The target was a PRD domain-containing protein from Thermoanaerobacteraceae.

Target sequence: MHAALENAGLSNTLKNTRLVSQLVATIENHIGKHIDRDSIDYLRLVTHLRFAIDRLEKNAPVSNELLASIKKKFKRAYNIAIQVSKVIENTLEKQVPEEEIGYIAIHIQRLINTI

Starting minibinder: MNQELLSKLWSLYEKIDLEIYEKFPGKKAKELFEALVSIVQIGANGDKEELEKAIEILEKILKILKEIQ

This is the structural model for those sequences.
């Protein structure tokens, strides 16, 4: 039991590391610039993506009271977040709720705002 | 499974991250974010007692952050 769970945990960690790398590349392609790996915004993006993936795998979604405002005010970032979420959905074979898409969009908007 | 508590943990994470981002300059924000992540990981990977303690700590942190201008 414990060994099987530990092996499944290692396999998920490797799969999620590859997925996060793909998501970052997807975001870089859509915003048209390289994200500085030493920046706080990069650290937040990668950390959020890993936490979002873990939440999706455990069916523990987060609430998002700002969702309507995000969709209206940050349209470009939200559209990019939709594309990012499709990569997640295809890899995990799980639906990404709009609440998560909204938080991904906030992180993308932070990157867009960095000049 | 402690799904209700985990949902609360993740909600606190997102709220605290937003407060840090809005109120602190880059280097301090990074330090505070890293501390936040450490607490969240302990709760998310821990047993029920560790999860409850992480939530308690994060609630106190959020209260403090909301009082800062």
């Amino acid at each position: 039991m414990h060994a099987a769970l530990e092996n499944a945990g290692l396999s998920n960690t490797l799969k999620n590391t590859r997925l996060v790398s793909q998501l970052v590349a997807t975001i870089e392609n859509h915003i048209g610039k390289h994200i500085d790996r030493d920046s706080i915004d990069y650290l937040r993006l990668v950390t959020h993506l890993r936490f979002a993936i873990d939440r999706l795998e455990k069916n523990a979604p987060v609430s998002n009271e700002l969702l309507a405002s995000i969709k209206k005010k940050f349209k470009r970032a939200y559209n990019i977040a939709i594309q990012v979420s499709k990569v997640i959905e295809n890899t995990l074979e799980k639906q990404v709720p709009e609440e998560e898409i909204g938080y991904i969009a906030i992180h993308i908007q932070r990157l867009i705002n960095t000049i | 499974m402690n799904q209700e508590l985990l949902s609360k943990l993740w909600s606190l994470y997102e709220k605290i991250d937003l407060e840090i981002y809005e109120k602190f300059p880059g280097k301090k924000a990074k330090e505070l974010f890293e501390a936040l992540v450490s607490i969240v990981q302990i709760g998310a990977n821990g047993d029920k007692e560790e999860l409850e303690k992480a939530i308690e700590i994060l609630e106190k942190i959020l209260k403090i952050l909301k009082e800062i201008q």

All structures and binding effects described here were computed rather than measured.

The first variant, Q3K with E34Q, left the binder's predicted grip about the same. Binder Q3 had grazed target K58 and N59, whereas K3 lay against target P61. At binder position 34, glutamine settled more firmly on target L43 than glutamate had. Neither substitution made a hydrogen bond or salt bridge across the interface, and the starting design remained the reference.

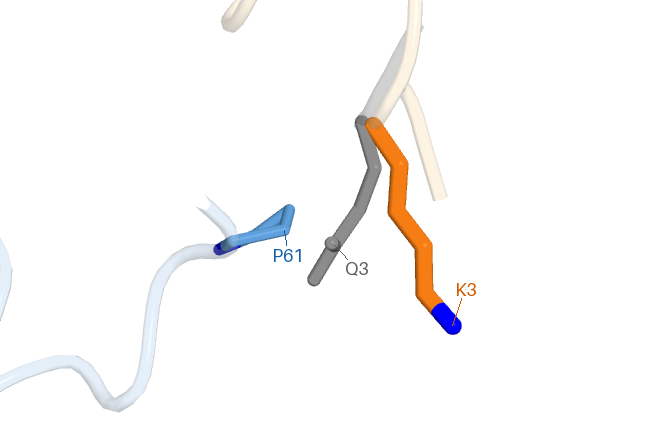
Q3K near target P61, with the old binder laid onto the new pose, the old side chain gray, the new one orange and the target blue. These views use one predicted model apiece and draw its polar contacts as dashes; the text goes by what most predictions agree on, which may be fewer bonds.

Introduced together, S11N and Y21F improved predicted binding and gave a new reference. Binder Y21 had rested on target R44 and R110; without the hydroxyl, the ring lay against target I40 and R44, plausibly a better nonpolar match. N11 gave up serine's faint contact with target S63, and binder E14 lost its hydrogen bond to target H48. Neither substitution was tested alone.

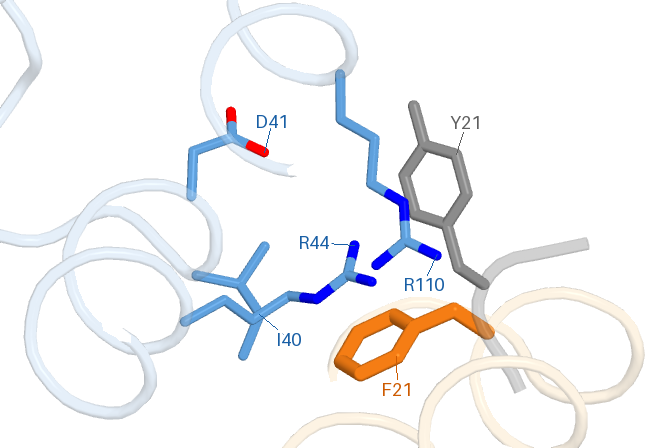
Y21F among target I40, D41, R44 and R110.

Compared with the reference, Q3Y with V40L produced looser predicted binding and was dropped. Y3 reached target A60 as well as P61, and L40 kept valine's contact with target F51. Binder E14 regained its bond to target H48, but binder V37 and Q41 came away from F51. The larger leucine may have disturbed the fit around that ring.

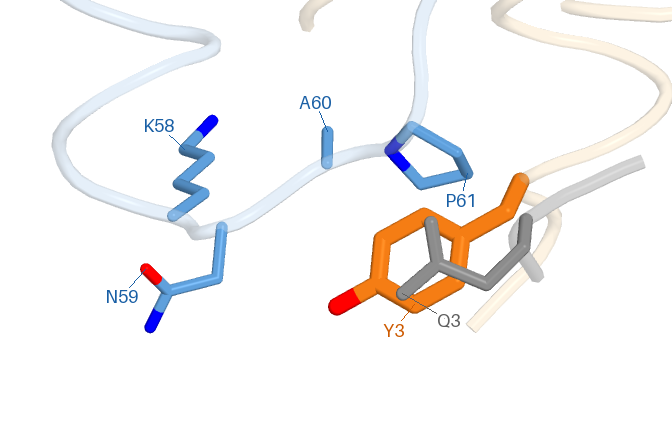
Q3Y beside target K58, N59, A60 and P61.

Y13W with V37I tied with the reference in predicted binding and was not kept. Like tyrosine, W13 lay against target H48 and F51 and hydrogen-bonded to H48, and it also reached target T47. I37 retained valine's contact with T47 but lost F51. The site seemed to have room for a larger ring, though gains and losses may have cancelled.

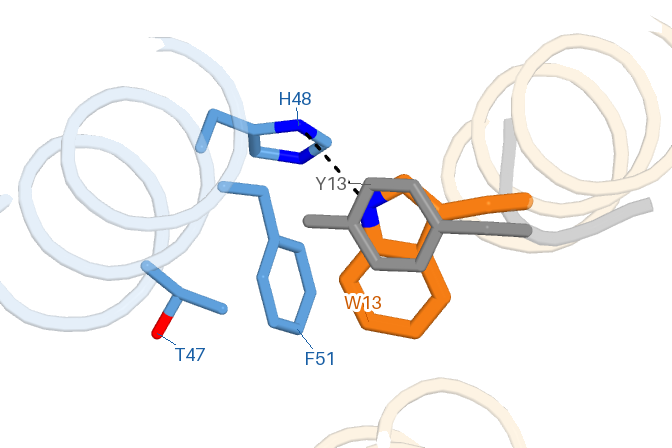
Y13W with target T47, H48 and F51.

For Y13E with E34A, the prediction was greatly reduced binding, and the variant was discarded. It could not be placed reliably on the target. In the reference, binder Y13 engaged target H48 and F51, while binder E34 only brushed target L43. Putting a charge where an aromatic ring had met F51 was the likelier cause, although the pairing left that unproven.

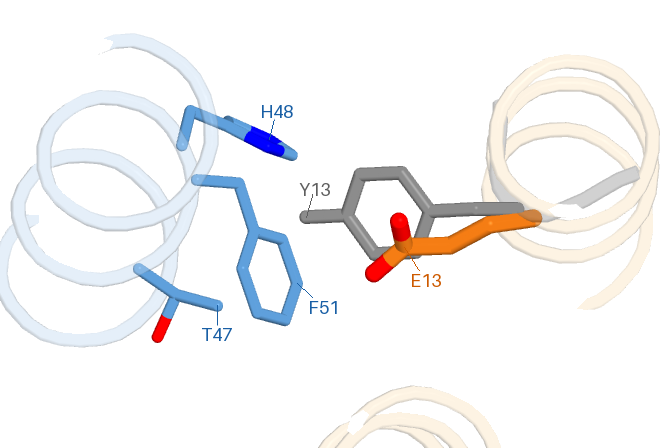
Y13E laid onto the earlier design's pose, near target T47, H48 and F51.

Q3F with D17N weakened the binder's predicted hold and was also set aside. Again, the modelled placement was too uncertain to show new contacts. Binder Q3 had touched target P61, and binder D17 had formed salt bridges with target R44 and R110. Neutral asparagine cannot pair charges in that way, which offered a plausible explanation.

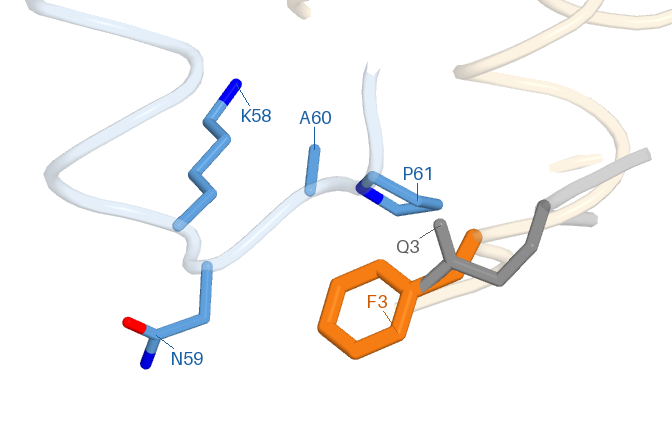
Q3F with target K58, N59, A60 and P61.

Introducing Q3E and Y13V was an improvement for predicted binding, and both were carried forward. E3 stayed against target P61, while the small V13 lost tyrosine's hydrogen bond and only skimmed target H48 and F51. Binder E14 and D17 now hydrogen-bonded to H48, and binder N11 to target Y103. These polar contacts may have compensated for the missing ring, without establishing that valine itself helped.

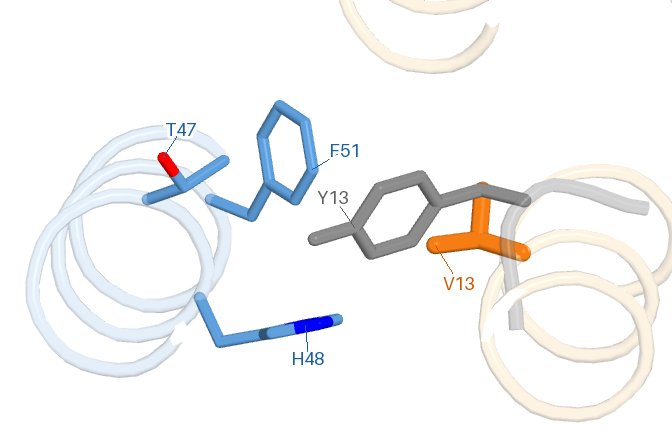
Y13V beside target T47, H48 and F51.

Relative to the reference, S7A, W10Y and L18N produced tighter predicted binding, and all were adopted. Y10 preserved tryptophan's contacts with target F51 and R55 and added a hydrogen bond to target D54, a natural partner for a phenolic hydroxyl. Binder S7 had bonded to the backbone of target P61, whereas A7 simply nestled against that residue. N18 turned leucine's marginal contact with target R110 into a hydrogen bond, and binder E14 gained a salt bridge to target R55. The credit could not be divided among the substitutions.

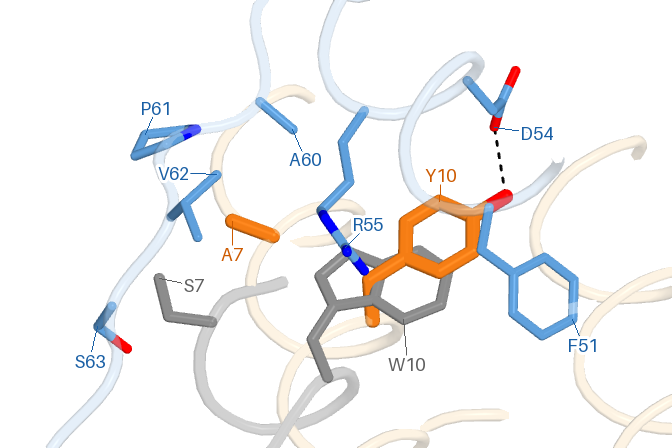
W10Y and S7A with target F51, D54, R55 and A60 through S63.

V13Y alone, set against this reference, was a predicted tie, so valine stayed. V13 by now touched target F51, and tyrosine extended that contact to target T47. Binder Q41 regained F51, but binder D17 and F33 no longer pressed against target H48, suggesting an even trade.

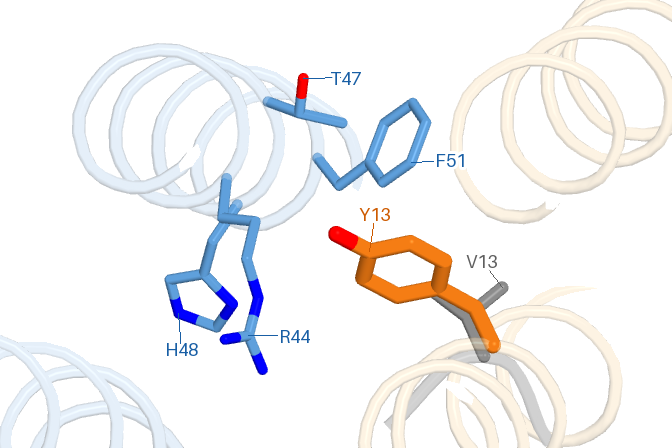
V13Y among target R44, T47, H48 and F51.

The prediction for L6Q with E14Q was reduced binding, and neither was retained. Binder E14 had hydrogen-bonded to target H48 and H107 and formed a salt bridge with target R55; Q14 kept only the contact with target Y103. Binder L6 had leaned on target K58, while Q6 merely grazed it and its neighbors. Losing the carboxylate's polar network probably mattered, but so might losing leucine's nonpolar surface.

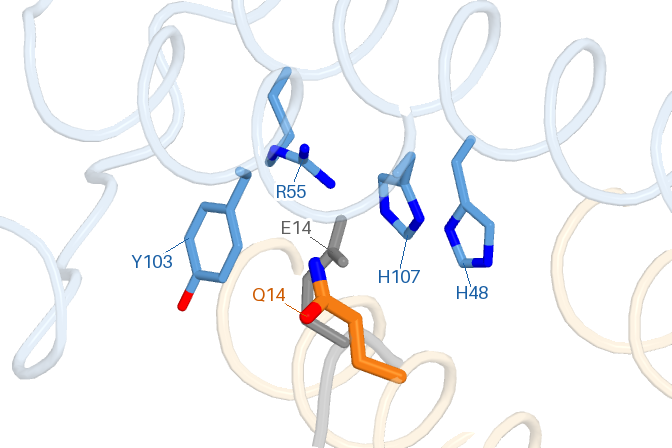
E14Q with target H48, R55, Y103 and H107.

P25E with L36F strengthened the predicted grip, and this variant became the reference. Neither binder position, 25 in a loop or 36 in the second helix, touched the target consistently before or after. Elsewhere, binder K30 gained contact with target L43, while binder N18 lost its bond to target R110 and binder F33 left target H48. The contacts did not explain the gain.

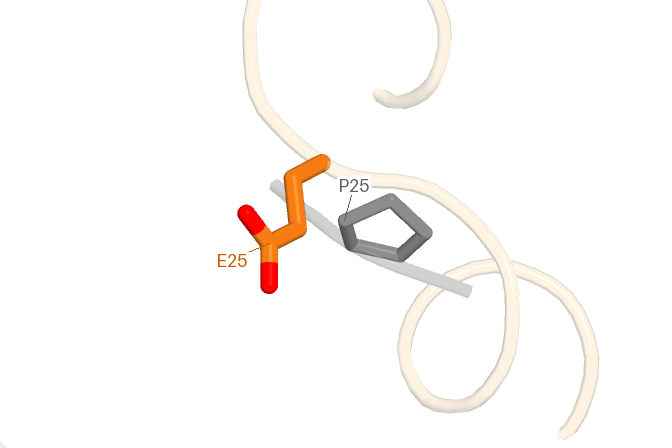
P25E, with no target residue close enough to be drawn.

On its own, L6M was a setback for predicted binding, so leucine was kept. Both side chains lay against target K58, and no other contact changed. Branched leucine may have fitted the lysine's hydrocarbon stem better than flexible methionine, but the contacts could not confirm that.

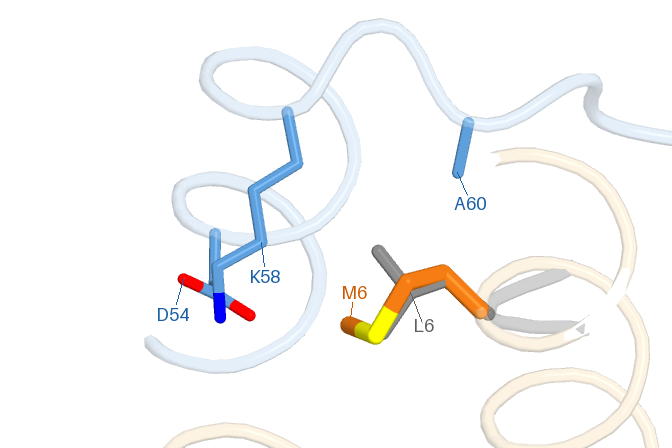
L6M near target D54, K58 and A60.

Against the reference, A7Q with Y10D produced far looser predicted binding and was rejected. Q7 still touched target P61, as alanine had. D10 formed a salt bridge with target R55 but surrendered tyrosine's contacts with target F51 and D54, and binder L6 came off target K58. The new charge pair apparently could not replace the ring and its hydrogen bond, though the bulkier Q7 may have contributed.

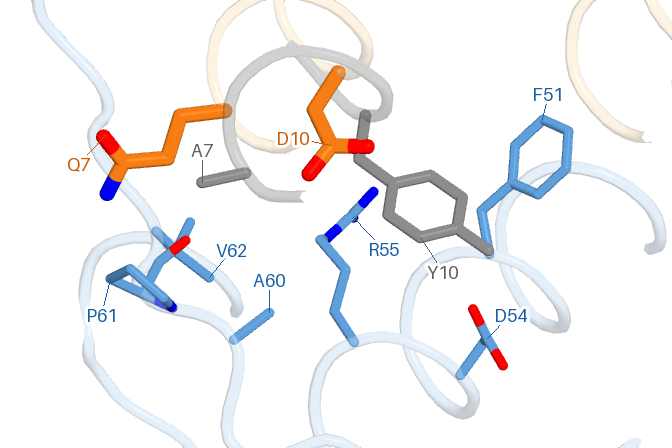
Y10D and A7Q with target F51, D54, R55 and A60 through V62.

Between D17E and the reference, the predicted advantage went to the reference, which stood. Binder D17 had formed salt bridges with both target R44 and R110. E17 kept R44 and the hydrogen bond to target H48 but lost R110. With charge unchanged, the extra methylene probably placed the carboxylate less favorably between the arginines.

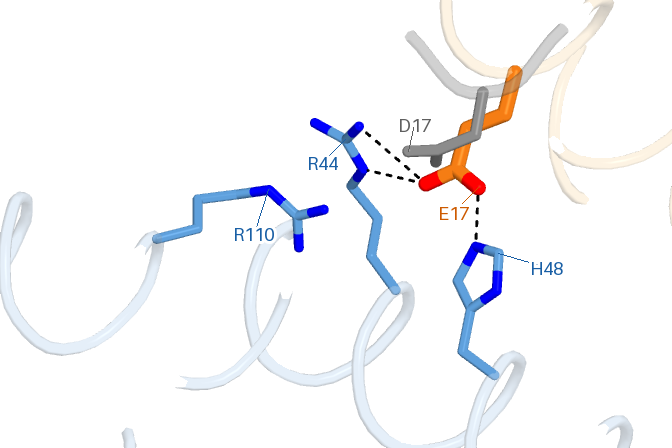
D17E among target R44, H48 and R110.

E4Y was predicted to reduce binding and was not adopted. Near the start of the binder's first helix, glutamate and tyrosine alike made only glancing contact with target P61, leaving no evident reason for the loss.

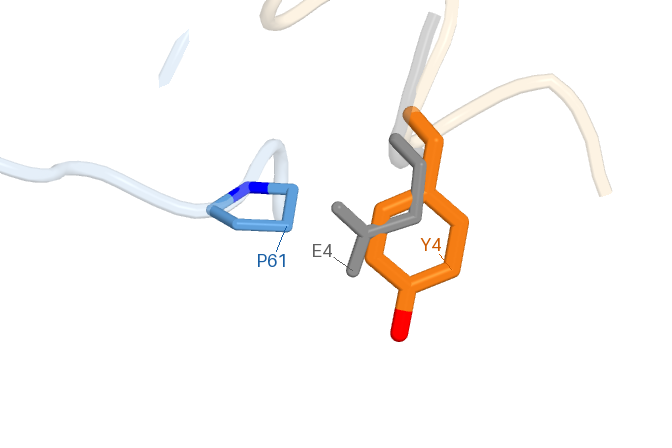
E4Y near target P61.

Tried again, now alongside binder E25 and F36, V13Y gave a firmer predicted hold and entered the reference. Valine had touched only target F51, whereas tyrosine spanned target T47, H48 and F51. Binder L6 gained target A60 and binder Q41 regained F51, although hydrogen bonds from binder E14 to target H107 and binder D17 to H48 disappeared. Broader packing may have outweighed those losses. The earlier tie suggested that this substitution's value depended on the surrounding sequence.

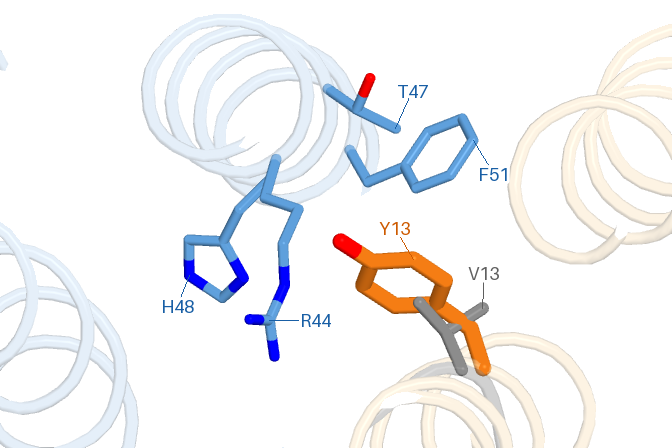
V13Y with target R44, T47, H48 and F51.

Introduced together, F21M and K30H were a large setback for predicted binding and were discarded. M21 kept phenylalanine's contact with target R44 but lost target I40, while H30 touched target I40 and L43 just as lysine had. The contacts pointed toward the missing ring, but an effect of histidine's different shape and charge could not be excluded.

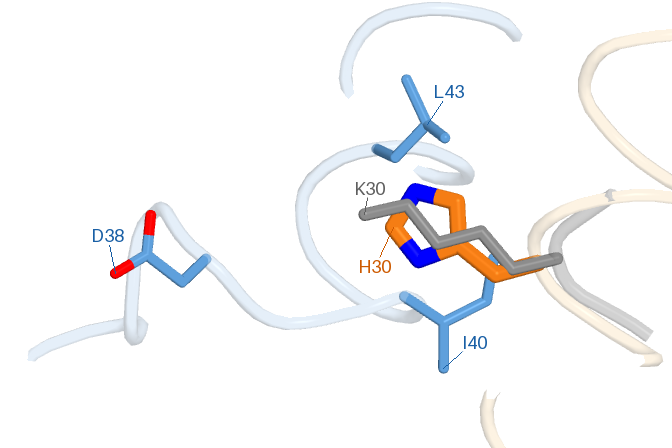
K30H beside target D38, I40 and L43.

The best design carried Q3E, S7A, W10Y, S11N, L18N, Y21F, P25E and L36F, with the original tyrosine restored at position 13. Its predicted binding was far better than the starting design's, and its interface was modelled with confidence.

Final sequence: MNEELLAKLYNLYEKIDNEIFEKFEGKKAKELFEAFVSIVQIGANGDKEELEKAIEILEKILKILKEIQ

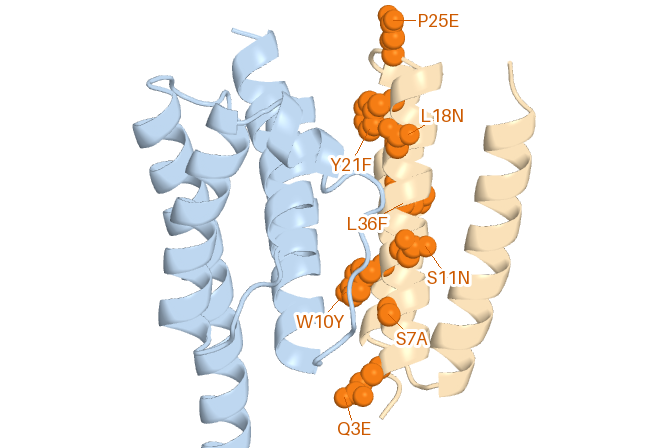
The final complex, with the target pale blue, the binder pale orange and side chains that differ from the start as orange spheres.

Overall, the predictions favored aromatic and acidic side chains along the binder's first helix. Binder Y10 covered target F51 and R55 while bonding to D54, binder Y13 spanned target T47, H48 and F51, and binder F21 met target I40 and R44. Position 13 was somewhat forgiving, since variants with tryptophan or valine also held up. Among the acids, the predictions favored glutamate at binder position 14, facing target H48 and R55, and the shorter aspartate at 17, facing target R44. Binder L6 and A7 supplied nonpolar contact from target K58 to P61, while the second helix laid binder F33, V37 and V40 across target L43, T47 and F51.

The clearest substitutions to avoid, each predicted to weaken binding on its own, were E4Y, L6M and D17E. The largest predicted losses came with an acid at binder position 10 or 13, or with F21M plus K30H. Variants with an amide at 14 or 17, an aromatic at 3 or leucine at 40 were also disfavored, though these, like the largest losses, came from paired substitutions whose separate effects remained unknown.